The target is a response regulator transcription factor from Streptomyces, possibly a single domain of it.

Target sequence: MDHPPVIDEVELRILRLLCEGLGEAAIGRRVGLGHRTVQRRMRNLMTRWQVSGRVALGARAQELGLLSASGKG

Starting nanobody, numbered sequentially rather than by an antibody scheme: QVQLQESGGGSVQAGGSLRLSCVASGSGIEVPRMDWYRQAPGKQRELVAGISRDGSTKYGDFVKGRFTISRDNAKNTVYLQMDSLKPEDTAVYYCAAIVRLPNGYYYQYWGHGTQVTVSS

All structures here, and the effect of every sequence change, are inferred from computer predictions rather than measured.

The first variant makes the change Y106D in the nanobody's CDR3. The starting design has no reliable placement on the target, so Tyr106 has no known partners. The change is computed to be unfavorable. The aspartate variant also lacks a dependable pose, leaving no contacts to explain the result.

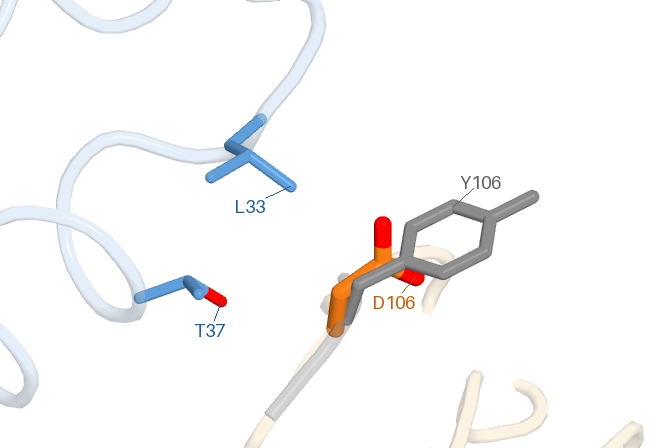
Y106D near target Leu33 and Thr37, with the old binder laid onto the new pose, the old side chain gray, the new one orange and target residues blue. In every panel, a dashed line is a polar contact in that particular model; the description keeps to bonds found in a majority of the models.

Also in CDR3, I98M replaces an isoleucine whose contacts are equally uncertain. It comes out behind in the prediction. The flexible methionine yields no settled complex, and the starting design remains the current lead.

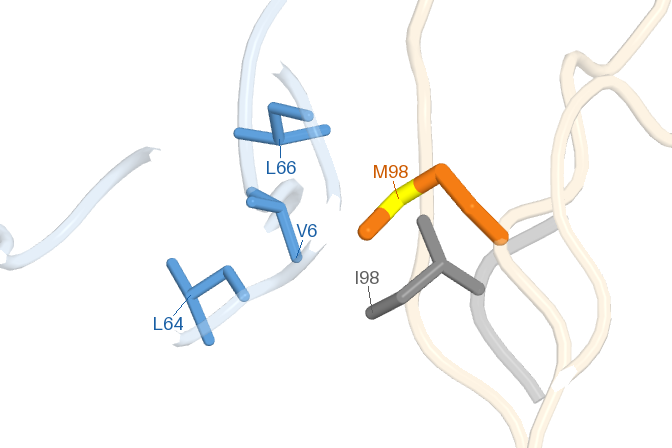
I98M with target Val6, Leu64 and Leu66.

Y105N exchanges a CDR3 tyrosine, again without established partners, for a small amide. Predicted affinity is higher, and this variant becomes the current lead. A defined pose appears, with Asn105 resting against target Asp8 and hydrogen bonding to the backbone of target Glu9. A compact polar group probably suits this acidic stretch better than a bulky ring.

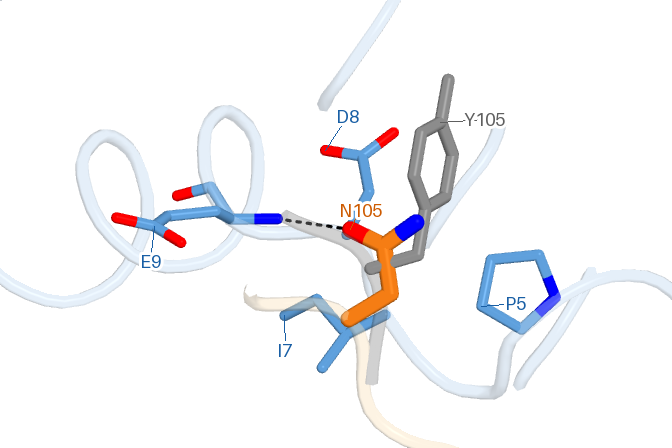
Y105N with target Pro5, Ile7, Asp8 and Glu9.

In CDR1, P32M replaces a proline that grazes target Leu64, Gly65 and Leu66. The variant comes out behind in the prediction. Met32 finds no steady partner, and CDR3 loses the Asn105 hydrogen bond and its contacts with target Leu64 and Leu66. Proline's rigidity may help seat both binder loops.

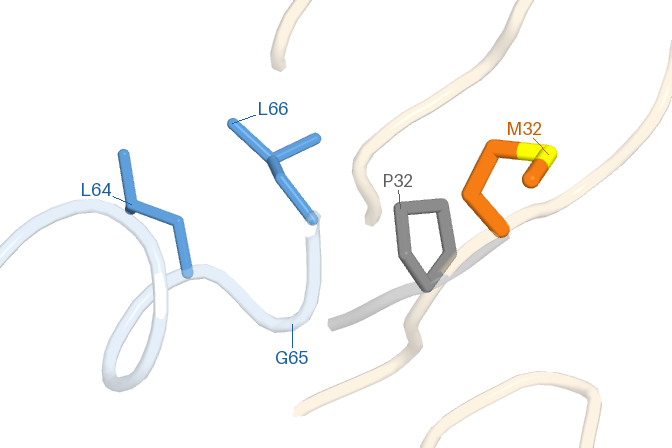
P32M with target Leu64, Gly65 and Leu66.

Y107W enlarges a CDR3 ring that lies along the target's N-terminus, against Met1, His3, Pro4 and Pro5. This is computed to be unfavorable. The pose becomes unreliable, perhaps because the larger indole fits poorly against the prolines.

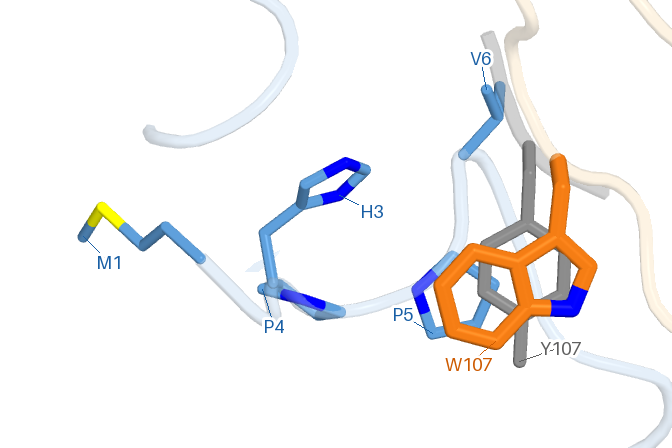
Y107W with target Met1, His3, Pro4, Pro5 and Val6.

The next variant combines P32G, G104M and Y106F. Pro32 lightly contacts target residues 64 to 66, and Gly104 in CDR3 brushes target Asp8 and Glu9. Tyr106 forms backbone-to-backbone hydrogen bonds with target Val6 and Ile7, while its ring meets target Ile7, Leu12 and Leu66. Predicted affinity is lower. No clear pose survives. Removing a proline and a glycine could alter both loops' shapes, but no single change can be blamed.

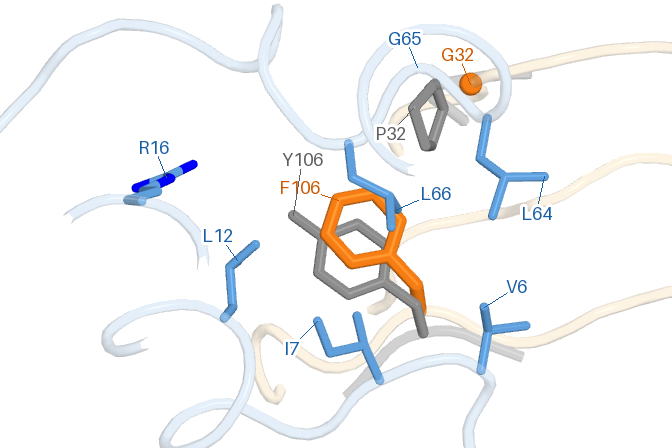
Y106F and P32G, from the three-change variant, with target Val6, Ile7, Leu12, Arg16 and Leu64 to Leu66.

Y106F alone removes just the hydroxyl from the ring beside target Ile7, Leu12 and Leu66. The prediction is essentially level, and the current lead stays. Phe106 keeps the same backbone bonds and hydrophobic partners, although binder Tyr107 loses touch with target Met1. The hydroxyl seems dispensable, which points toward the other two changes, or the combination, as the cause of the preceding loss.

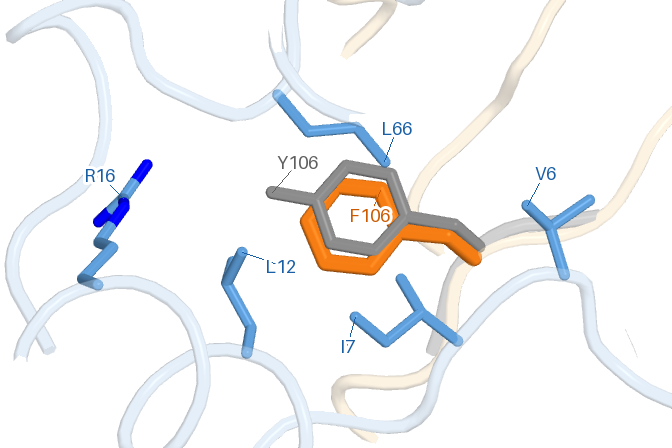
Y106F with target Val6, Ile7, Leu12, Arg16 and Leu66.

In CDR2, S52M lengthens a serine that only skims target Glu63, Leu64 and Gly65. Predicted affinity is about the same, and the change is not kept. Met52 does settle against target Gly65, but ordering a flexible side chain may cost what the contact gains.

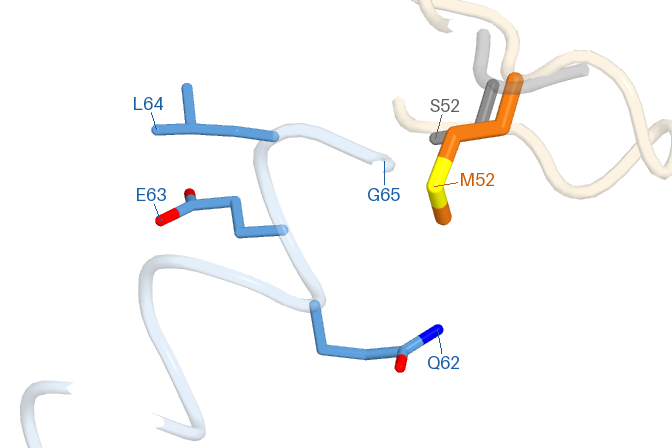
S52M with target Gln62, Glu63, Leu64 and Gly65.

G28I adds a branched side chain to CDR1, where the glycine has no steady contact with the target. It comes out ahead in the prediction and joins Y105N in the current lead. Ile28 makes no steady contact either, so the interface does not explain the gain. An effect on loop shape is possible.

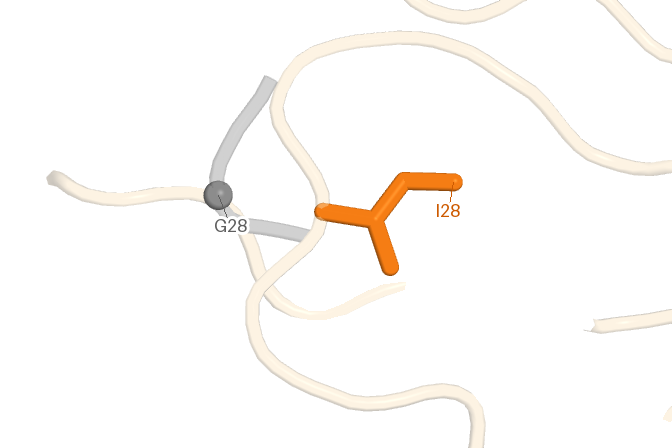
G28I, with no target residue close enough to be drawn.

Y107Q puts a flexible amide in place of the ring that now covers target His3, Pro4 and Pro5. Predicted affinity is far lower. Gln107 retains only Pro5, and binder Asn105 loses its hydrogen bond to target Glu9. Aromatic faces stack well on prolines, and the tyrosine may thereby steady its neighbors in CDR3.

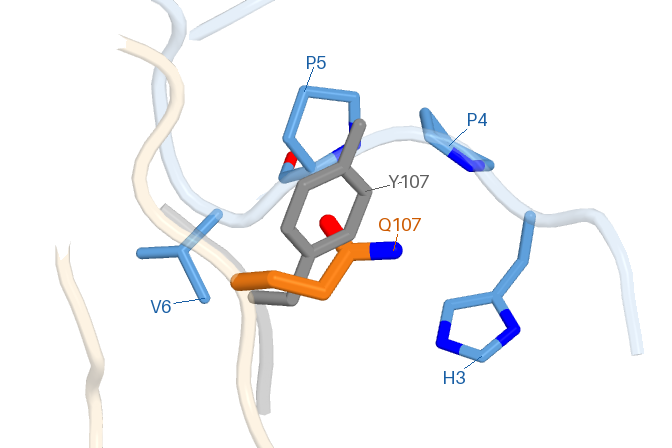
Y107Q with target His3, Pro4, Pro5 and Val6.

G104R introduces a positive charge where the glycine just reaches target Glu9. The change is computed to be roughly neutral and is left out. Arg104 lies against that glutamate and forms a salt bridge. Binder Arg100 already pairs with it, so a second charge may add little.

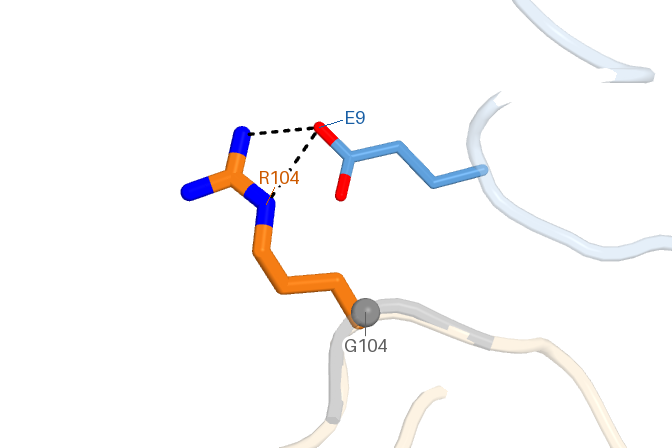
G104R with target Glu9.

R33Y, R100N and Y106W come together. Arg33 in CDR1 hydrogen bonds to the backbone of target Glu63 and leans on target Leu64. Arg100 in CDR3 supplies the salt bridge to target Glu9, and Tyr106 has its backbone bonds and hydrophobic contacts. The variant comes out far behind in the prediction. It has no dependable pose, plausibly because three anchors are disturbed at once, though their shares cannot be separated.

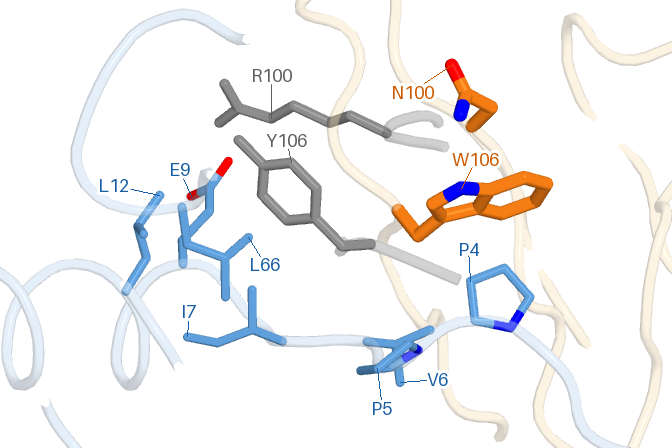
Y106W and R100N, from the three-change variant, with target Pro4 to Ile7, Glu9, Leu12 and Leu66.

N105P replaces the asparagine that touches target Asp8 and bonds to the backbone of target Glu9. Predicted affinity is lower. Pro105 only grazes target Pro5, Ile7 and Asp8. Proline cannot donate a hydrogen bond, and its loss here suggests that the asparagine offers more than small size.

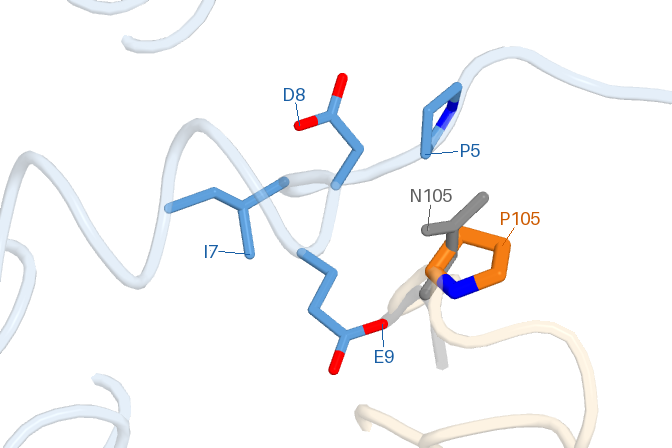
N105P with target Pro5, Ile7, Asp8 and Glu9.

Y107H offers a smaller, more polar ring to target His3, Pro4 and Pro5, the tyrosine's partners. The change is computed to be unfavorable. His107 reaches only Pro5. With tryptophan and glutamine also behind, the site appears to prefer tyrosine's particular size and shape, and aromaticity alone seems insufficient.

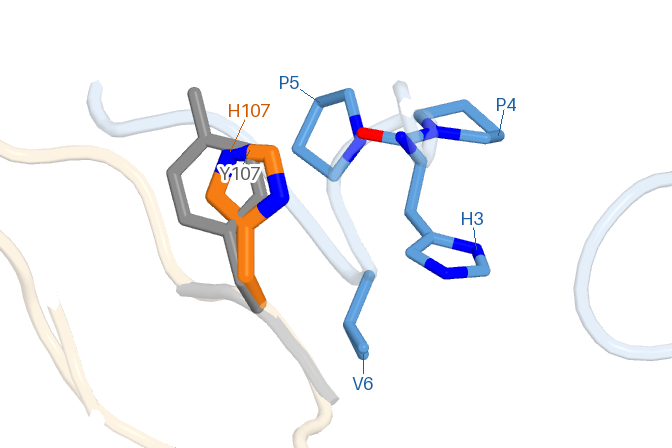
Y107H with target His3, Pro4, Pro5 and Val6.

S52I revisits the CDR2 serine, now in slight contact with target Glu63 and Gly65. This variant comes out ahead in the prediction and becomes the current lead. Ile52 sits against target Gly65, whose lack of a side chain leaves room for a close approach. Methionine reached the same residue without benefit, so isoleucine's stiffer, branched shape may be what helps.

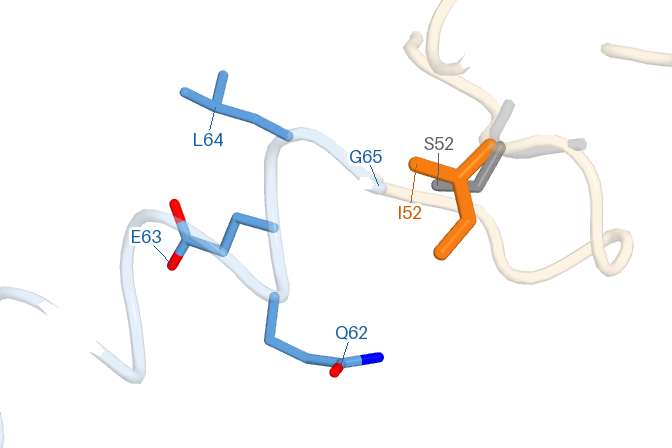
S52I with target Gln62, Glu63, Leu64 and Gly65.

Another variant carries R53S, R100K and Y106K. Arg53 in CDR2 hydrogen bonds to target Ser70, Arg100 pairs with target Glu9, and Tyr106 lies against target Ile7, Leu12 and Leu66. Together they are computed to be strongly unfavorable. The binder can no longer be placed reliably. Lysine preserves the charge at 100 but brings one into hydrophobic surroundings at 106, a plausible though unisolated cause.

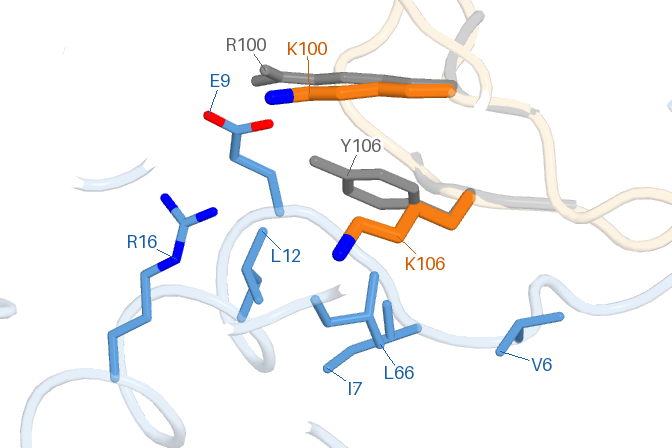
Y106K and R100K, with the three-change variant laid onto the earlier design's pose, near target Val6, Ile7, Glu9, Leu12, Arg16 and Leu66.

R53G, L101N and Y106K alter the same Arg53 and Tyr106, with the partners just described, plus a CDR3 leucine that has no steady target contact. Predicted affinity is much lower. The pose is again uncertain, even with Arg100 intact. Both this variant and the previous one lose Arg53 and gain Lys106, so either could be responsible.

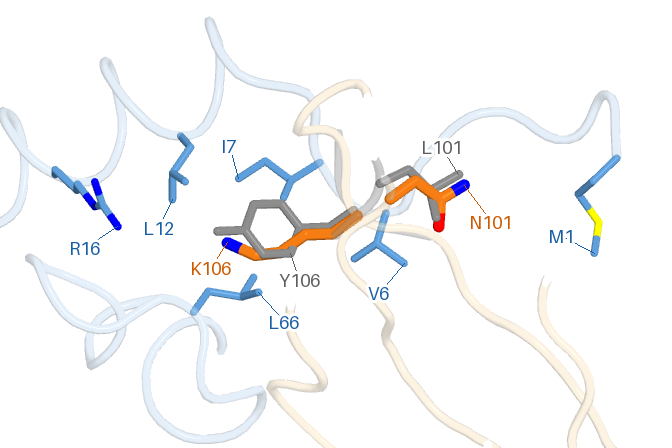
Y106K and L101N, from the three-change variant, with target Met1, Val6, Ile7, Leu12, Arg16 and Leu66.

I98L, Y106F and Q108W all fall in CDR3. Ile98 contacts target Leu64, Tyr106 holds its usual site, and Gln108 brushes target Val6. The combination is computed to be favorable and becomes the current lead. Leu98 reaches target Val6, Leu64 and Leu66, Trp108 covers target Val6 and Leu64, and Phe106 keeps the tyrosine's contacts. Binder Asn105 gains target Pro5, while Tyr107 gives up target Pro4. Fuller burial of the hydrophobic patch is the likely reason. Y106F was neutral earlier, which points to the other two changes, but neither is tested alone.

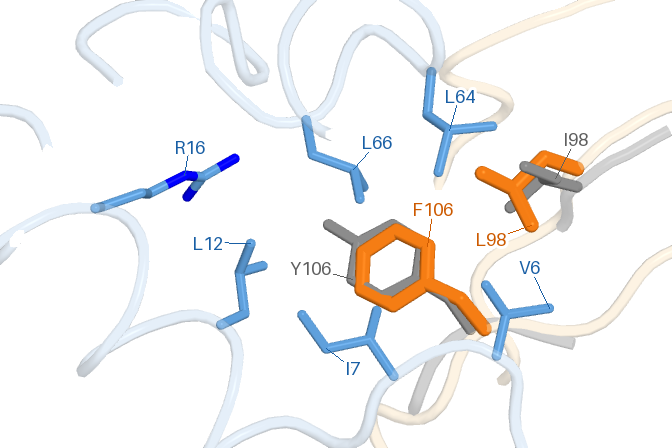
Y106F and I98L, from the three-change variant, with target Val6, Ile7, Leu12, Arg16, Leu64 and Leu66.

This variant is the best overall, carrying G28I, S52I, I98L, Y105N, Y106F and Q108W. It comes out far ahead of the start in the prediction, and its interface is modelled with confidence.

Final sequence: QVQLQESGGGSVQAGGSLRLSCVASGSIIEVPRMDWYRQAPGKQRELVAGIIRDGSTKYGDFVKGRFTISRDNAKNTVYLQMDSLKPEDTAVYYCAALVRLPNGNFYWYWGHGTQVTVSS

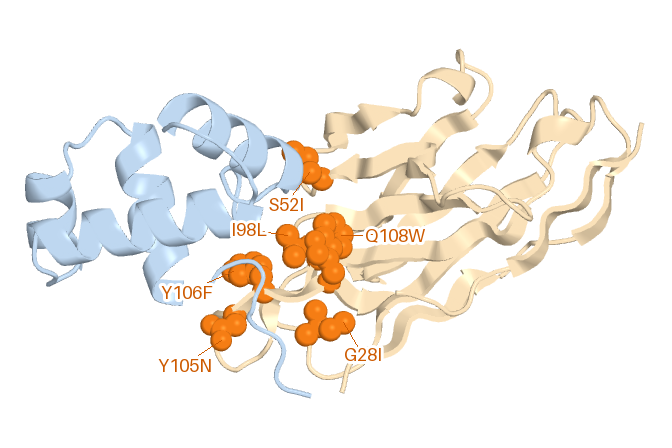
The whole final complex, with the target pale blue, the binder pale orange and side chains that differ from the start as orange spheres.

The predictions favor a binder that covers the target's hydrophobic Val6, Ile7, Leu12, Leu64 and Leu66. At the center is binder position 106, phenylalanine or tyrosine, with its backbone bonded to target Val6 and Ile7. Leu98 and Trp108, favored as part of a combination, extend the coverage. The binder also does best with tyrosine at 107 on target Pro5, a small hydrogen-bonding asparagine at 105 by target Asp8 and Glu9, and Pro32 and a branched Ile52 against target Gly65. Ile28 is favored without any direct contact.

Around this core, the model pairs binder Arg100 and Lys58 with target Glu9 and Glu63, bonds binder Arg33 to that Glu63 backbone, and rests binder Arg53 on target Ser70, though none is tested alone. The predictions argue against a charge at 106, proline at 105, methionine at 98, and replacing Pro32 or Tyr107. They also give no reward for a second salt bridge to target Glu9, so an added contact does not by itself make a better design.